Q: What is the target, and where is the site?

A: It is bS6, a protein of the small ribosomal subunit. The site is one face of its β-sheet, with an edge strand and neighbouring loops.

Q: Here is the target: MATTKYEVTYIIKPDIDEDNKKALVENYDKVIADNGGTMVESKDWGKRRFAYEIDKYREGTYHIMTFTADNADAVNEFSRLSKIDNAILRSMTVKLDK

And the starting minibinder, our first parent sequence: GRAAELEKIREALRGLAPYLDGNAEALGDADRPVFRFPEGIDVRVDVARRTLRVRPRRDARDDPDVARLSVEFERLLAAELGYRIERQ

How do they meet?

A: The binder's first helix lies across the sheet, and its first strand pairs with target Thr93 and Lys95. Every structure and binding outcome here is computed, not measured.

Q: Do the binder changes Gly22→Arg, Arg68→Pro and Gly82→Arg weaken predicted binding?

A: Yes, greatly, and no reliable pose emerges. In the parent sequence, Gly22 hydrogen-bonds backbone to backbone with target Thr93. Arginine may not suit that turn, while proline could disrupt the second helix.

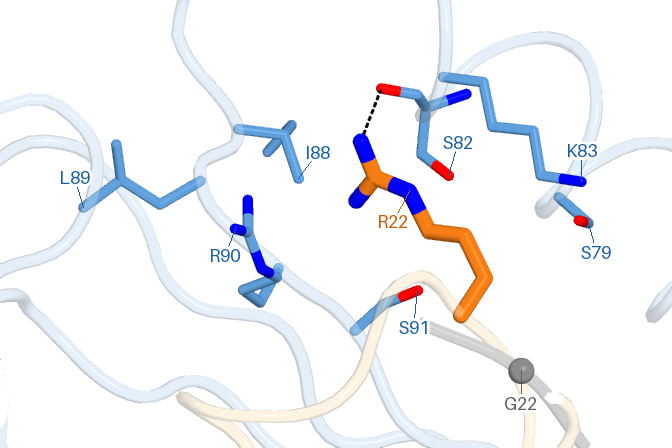
Gly22→Arg near target Lys83, Arg90 and Ser91, with the old side chain gray, the new orange and target residues blue. The close-ups each come from a single predicted structure, whose polar contacts are dashed; a bond that most other predictions lack is treated as absent in the text.

Q: With Leu16→Phe, Ala24→Tyr and Glu25→Ile, is the predicted binder stronger or weaker?

A: Much weaker, with no dependable placement. Ala24 pairs with target Thr93 and Lys95 and rests against Val94, where tyrosine may be too large. The other two positions only graze the target.

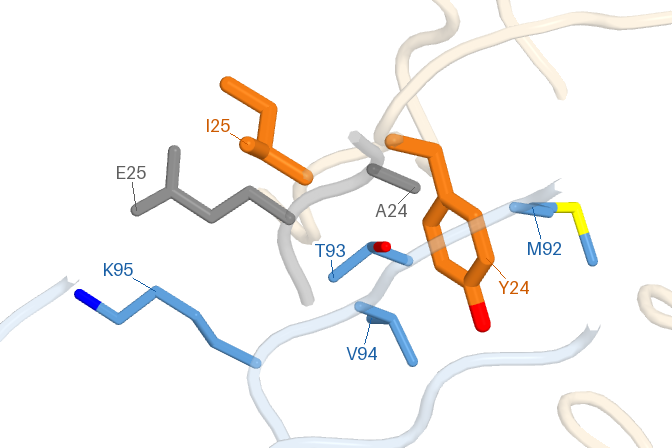
Ala24→Tyr and Glu25→Ile beside target Met92 through Lys95.

Q: True or false: Tyr19→Phe, Asn23→Asp and Leu76→Pro boost predicted affinity.

A: False; it falls sharply and the pose becomes uncertain. Phenylalanine lacks the hydroxyl Tyr19 can offer target Ala51's backbone, aspartate puts charge beside target Thr93, and proline may break the second helix.

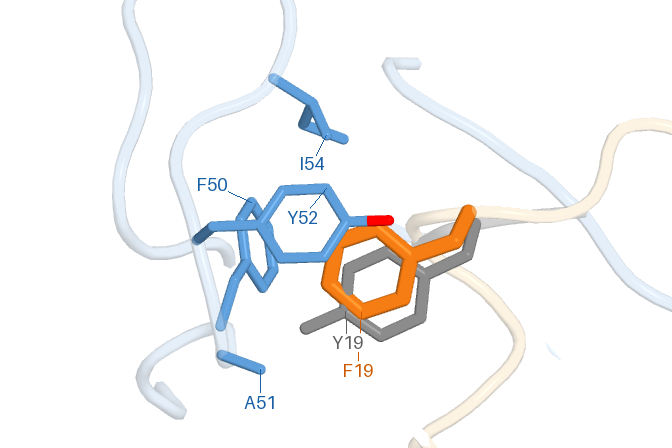
Tyr19→Phe beside target Phe50, Ala51, Tyr52 and Ile54.

Q: What is the net effect of Arg14→Leu, Pro18→Arg and Leu76→His?

A: A large predicted loss, without a trustworthy pose. Leucine cannot keep Arg14's salt bridge to target Glu7. Pro18 nestles against target Ile11, Phe50 and Ile54, a greasy patch probably unsuited to arginine.

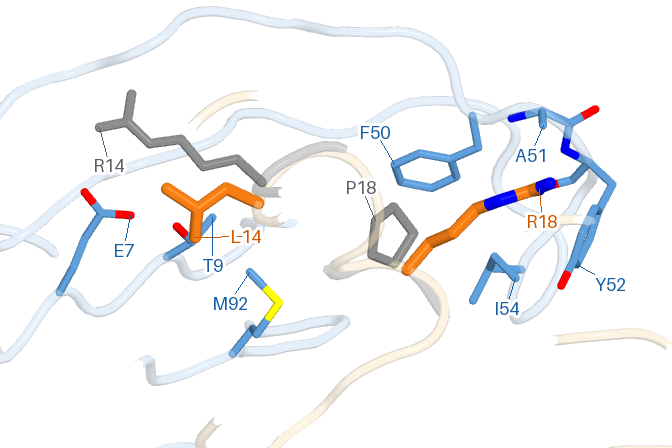
Arg14→Leu and Pro18→Arg, overlaid on the earlier pose, near target Glu7, Phe50 and Ile54.

Q: Do Arg2→Ala, Asn23→Leu and Leu76→Glu weaken binding?

A: Yes, the prediction is weaker. Leu23 trades a hydrogen bond to target Thr93 for packing on Thr93 and Lys95, Glu76 loses touch with target Ala51, and position 2 stays off the interface. No single cause is isolated.

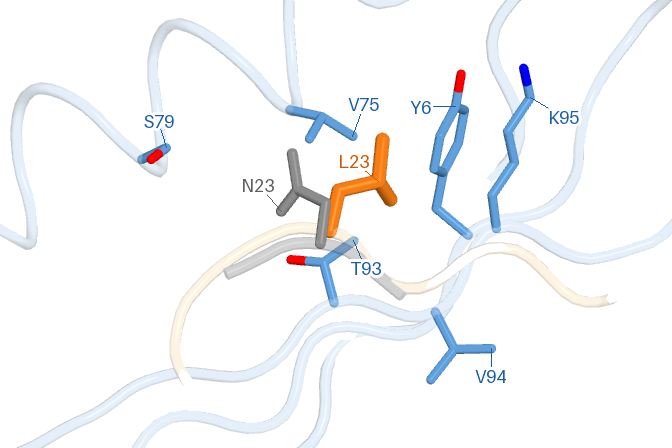
Asn23→Leu beside target Thr93, Val94 and Lys95.

Q: Would Arg10→Lys with Phe37→Tyr make a stronger or weaker binder?

A: Far weaker in the prediction, with no settled pose. Arg10 leans on target Leu96 and Phe37 on target Met92. Both changes are conservative, though an added hydroxyl may sit poorly against methionine.

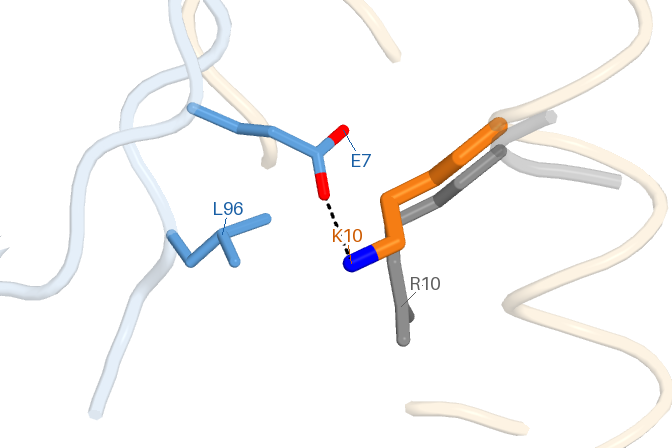
Arg10→Lys near target Glu7 and Leu96.

Q: True or false: Glu11→Asp, Pro18→Glu and Phe37→Tyr raise affinity.

A: False; predicted affinity plunges and the placement is unreliable. Aspartate shortens the side chain lying on target Trp45, glutamate brings charge to Pro18's hydrophobic patch, and Tyr37 returns. Any could contribute.

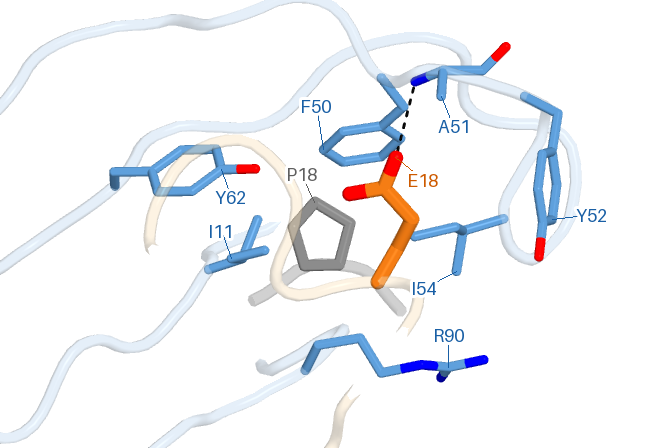
Pro18→Glu among target Ile11, Phe50, Ile54 and Tyr62.

Q: What is the net effect of Arg10→Glu, Leu69→Val and Leu76→Trp?

A: A heavy predicted loss, leaving no credible pose. Glutamate replaces the arginine on target Leu96 and might repel target Glu7. Valine favors helices less than leucine, and tryptophan adds bulk near target Ala51.

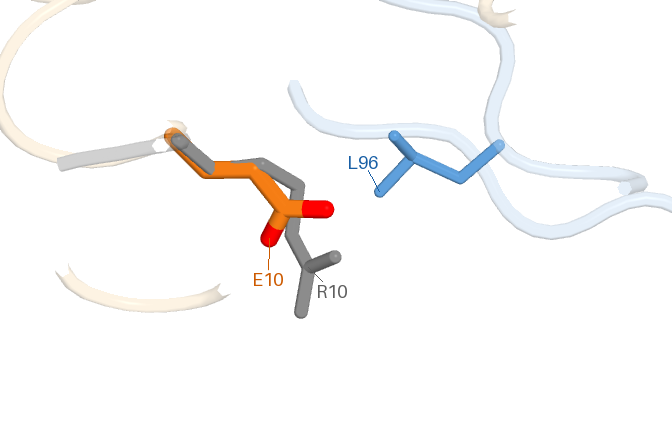
Arg10→Glu beside target Leu96.

Q: Do Pro18→Glu and Asn23→Ile weaken binding?

A: Yes, severely in the model, which finds no clear pose. Glutamate again replaces proline among nonpolar target residues, and isoleucine cannot supply Asn23's side-chain hydrogen bond to target Thr93.

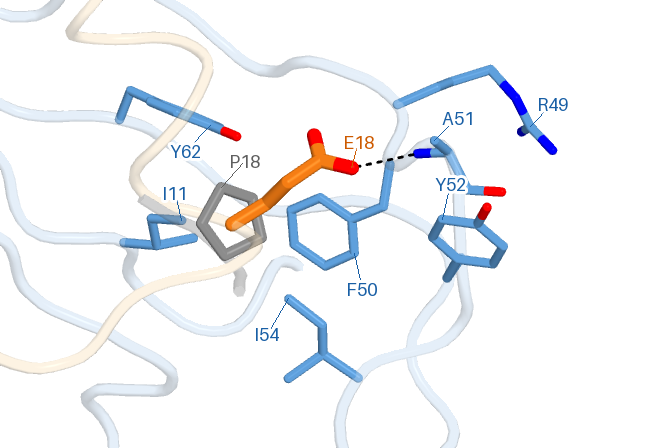
Pro18→Glu near target Ile11, Phe50 and Tyr52.

Q: Is the binder stronger or weaker with Pro18→Phe, Asp21→Thr and Phe35→Tyr?

A: Predicted to be much weaker, its pose unresolved. Asp21 and Phe35 only brush the target. Phenylalanine keeps position 18 hydrophobic, so proline's compact shape may matter too.

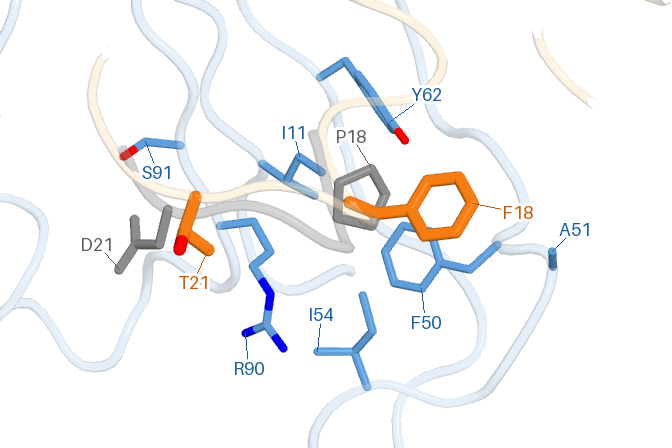
Pro18→Phe and Asp21→Thr near target Phe50, Arg90 and Ser91.

Q: True or false: Arg14→Ile with Pro18→Leu boosts affinity.

A: False; computed affinity drops steeply, with no firm placement. Isoleucine cannot form the salt bridge to target Glu7, and leucine may fit less snugly than proline against target Ile11 and Phe50.

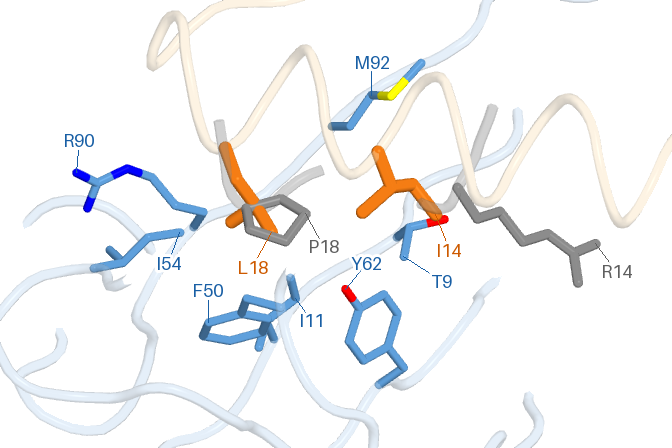
Pro18→Leu and Arg14→Ile near target Thr9, Ile11 and Phe50.

Q: What is the net effect of Leu13→Tyr, Leu20→Tyr and Leu76→Ile?

A: A predicted gain, making this the parent sequence. Tyr20 packs on target Met92 as leucine did, and Tyr13 still only skims it. Leu16 now meets Met92 while Ala17 leaves it, Tyr19 packs on target Ala51, and Gly22 gains a backbone hydrogen bond to target Ser91.

Ile76 lets go of Ala51 and Asn23 of target Thr93, so those contacts look dispensable. The binder may sit better overall, but no one change can take the credit.

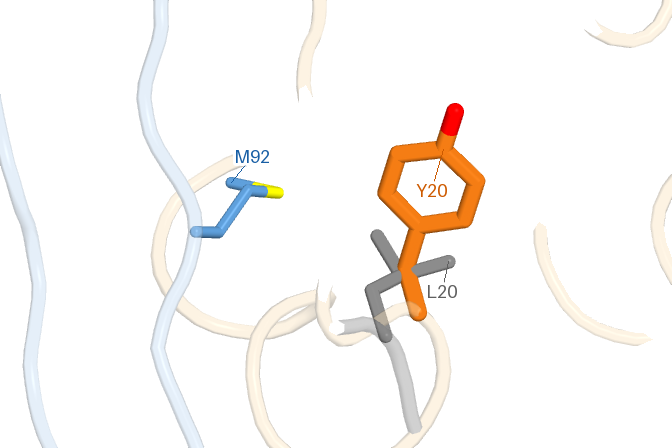
Leu20→Tyr against target Met92.

Q: Do Tyr13→Phe and Ala26→Leu weaken binding?

A: No, they greatly strengthen it in the prediction, and both enter the parent sequence. Phe13 remains marginal at target Met92. Leu26 keeps alanine's backbone pairing with target Lys95 and its packing on Leu96, perhaps offering more nonpolar surface. Elsewhere, Arg10 gains a salt bridge to target Glu7, and Asn23 and Phe37 regain their packing on target Thr93 and Met92 respectively. This step cannot separate the two changes.

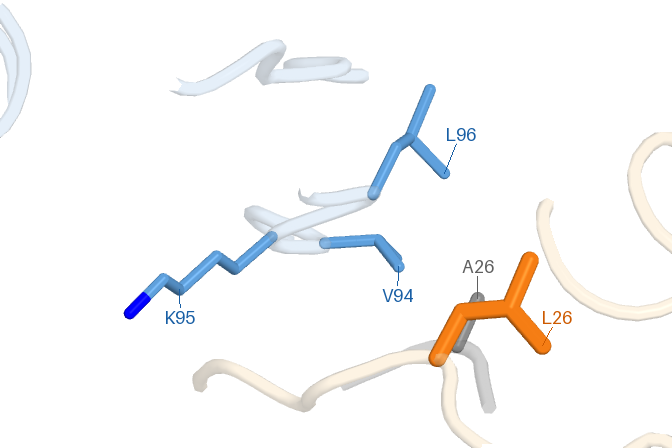
Ala26→Leu beside target Val94, Lys95 and Leu96.

Q: Would Ala17→Phe, Ala24→Thr and Arg75→Glu give a stronger or weaker binder?

A: A far weaker one is predicted, with no convincing pose. Ala17 lies against target Thr9 and Ala24 pairs with the edge strand, so larger side chains may crowd both. Arg75 hardly reaches the target.

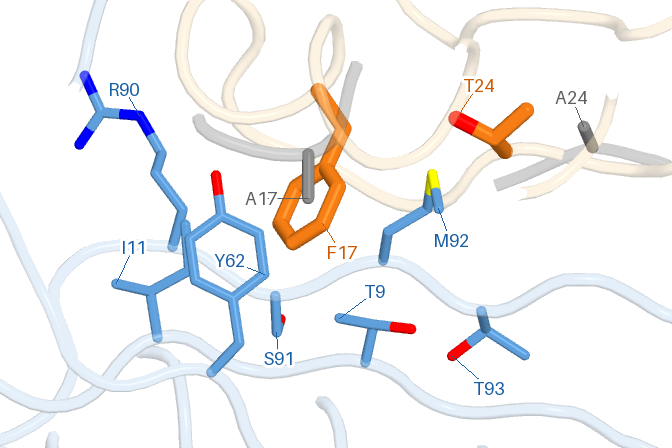
Ala17→Phe and Ala24→Thr near target Thr9, Met92 and Thr93.

Q: True or false: Glu11→Leu, Arg14→Met and Gly22→Ala improve affinity.

A: False; modelled affinity falls a long way and the pose is in doubt. Leucine and methionine could plausibly cover target Trp45, but the charge pairing with target Glu7 at position 14 is gone. Alanine may strain the turn bonded to target Ser91 and Thr93.

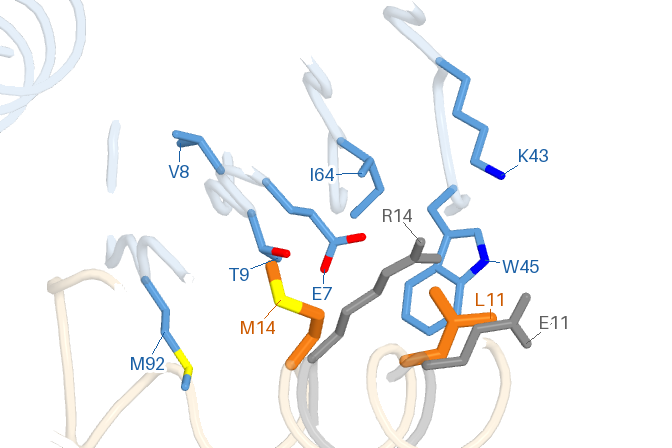
Arg14→Met and Glu11→Leu, overlaid on the earlier pose, near target Glu7, Trp45 and Ile64.

Q: What is the net effect of Phe13→Leu, Tyr19→Leu and Gly22→Arg?

A: A large predicted loss. Tyr19 spans target Phe50, Ala51, Tyr52 and Ile54; leucine holds only Tyr52 and loses the hydrogen bond. Arg22 gives up the backbone bonds to target Ser91 and Thr93 and puts positive charge near target Lys83. Leu13 stays peripheral, while Leu16 slips off target Met92.

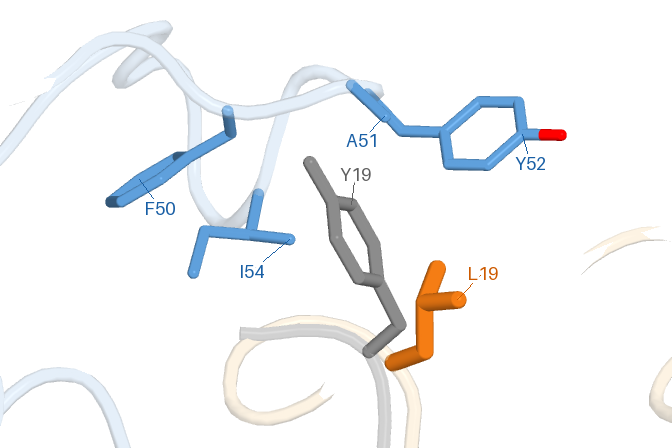
Tyr19→Leu beside target Phe50, Ala51, Tyr52 and Ile54.

Q: Do Glu11→Trp, Asp21→Gln and Leu26→Arg weaken binding?

A: Yes, markedly, by prediction. Gln21 still touches target Arg90 but lacks aspartate's negative charge and its hydrogen bond to target Ser91's backbone. Trp11 stays on target Trp45, and Arg26 keeps its contacts, even adding a backbone bond to target Asp97. The contacts explain little of so large a drop.

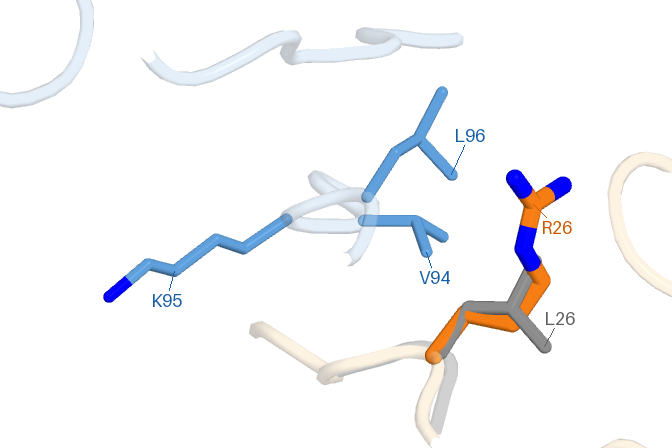
Leu26→Arg beside target Val94, Lys95 and Leu96.

Q: With Arg10→Leu, Arg14→Glu and Pro18→Trp, is the binder stronger or weaker?

A: Much weaker as modelled, and it cannot be placed reliably. Both arginines bridging to target Glu7 are gone, with one now a like charge. Tryptophan probably overfills proline's place against target Ile11, Phe50 and Tyr62.

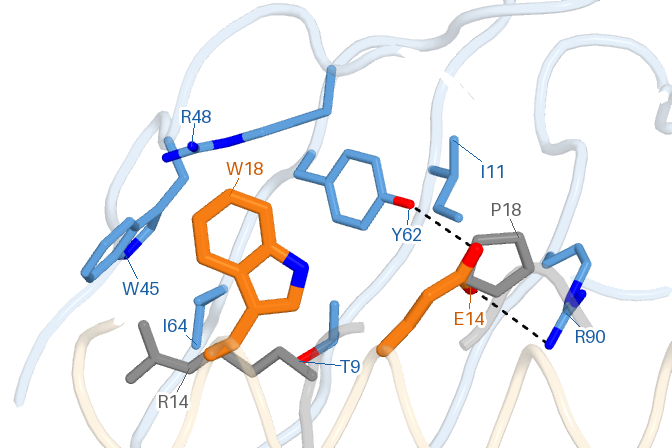
Arg14→Glu and Pro18→Trp near target Ile11, Trp45 and Tyr62.

Q: True or false: Phe13→Ser with Leu16→Gln boosts affinity.

A: False; expected affinity drops sharply, with no secure pose. Leu16 packs on target Met92 and Phe13 sits at its fringe. Polar replacements may spoil that hydrophobic cluster or the binder's own core.

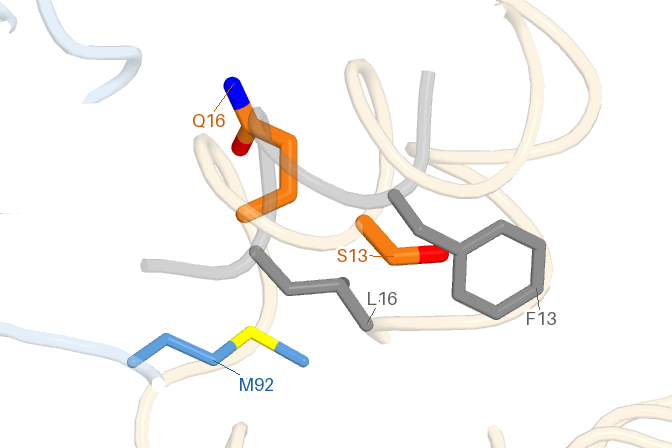
Leu16→Gln and Phe13→Ser, overlaid on the earlier pose, near target Met92.

Q: Which design is best overall?

A: The one carrying Leu13→Phe, Leu20→Tyr, Ala26→Leu and Leu76→Ile, with a confidently modelled interface and predicted binding far above the start: GRAAELEKIREAFRGLAPYYDGNAELLGDADRPVFRFPEGIDVRVDVARRTLRVRPRRDARDDPDVARLSVEFERILAAELGYRIERQ

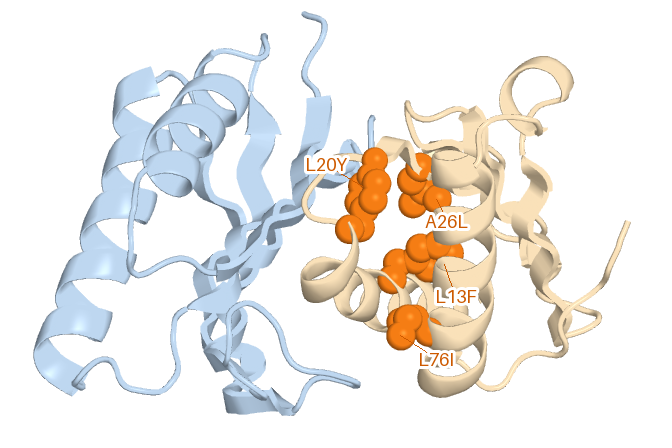
The final complex, with the target pale blue, the binder pale orange and side chains differing from the start as orange spheres.

Q: What does this target want from a binder?

A: The predictions favor backbone pairing along target Ser91 to Lys95, through binder Gly22, a small Ala24 and Leu26, which also packs on target Leu96. They favor hydrophobic cover for target Met92 from Leu16, Tyr20 and Phe37, with Phe13 nearby, and Asp21 beside target Arg90. On the first helix, they favor Arg10 and Arg14 facing target Glu7, compact Ala17 and Pro18 against the sheet, and Tyr19 packing on and hydrogen-bonding to the target loop around Ala51.

They disfavor replacing Pro18 or Gly22, removing Arg14's positive charge, enlarging Ala24 and putting small polar side chains at positions 13 and 16. Since every step combines changes, each single-position preference remains an inference.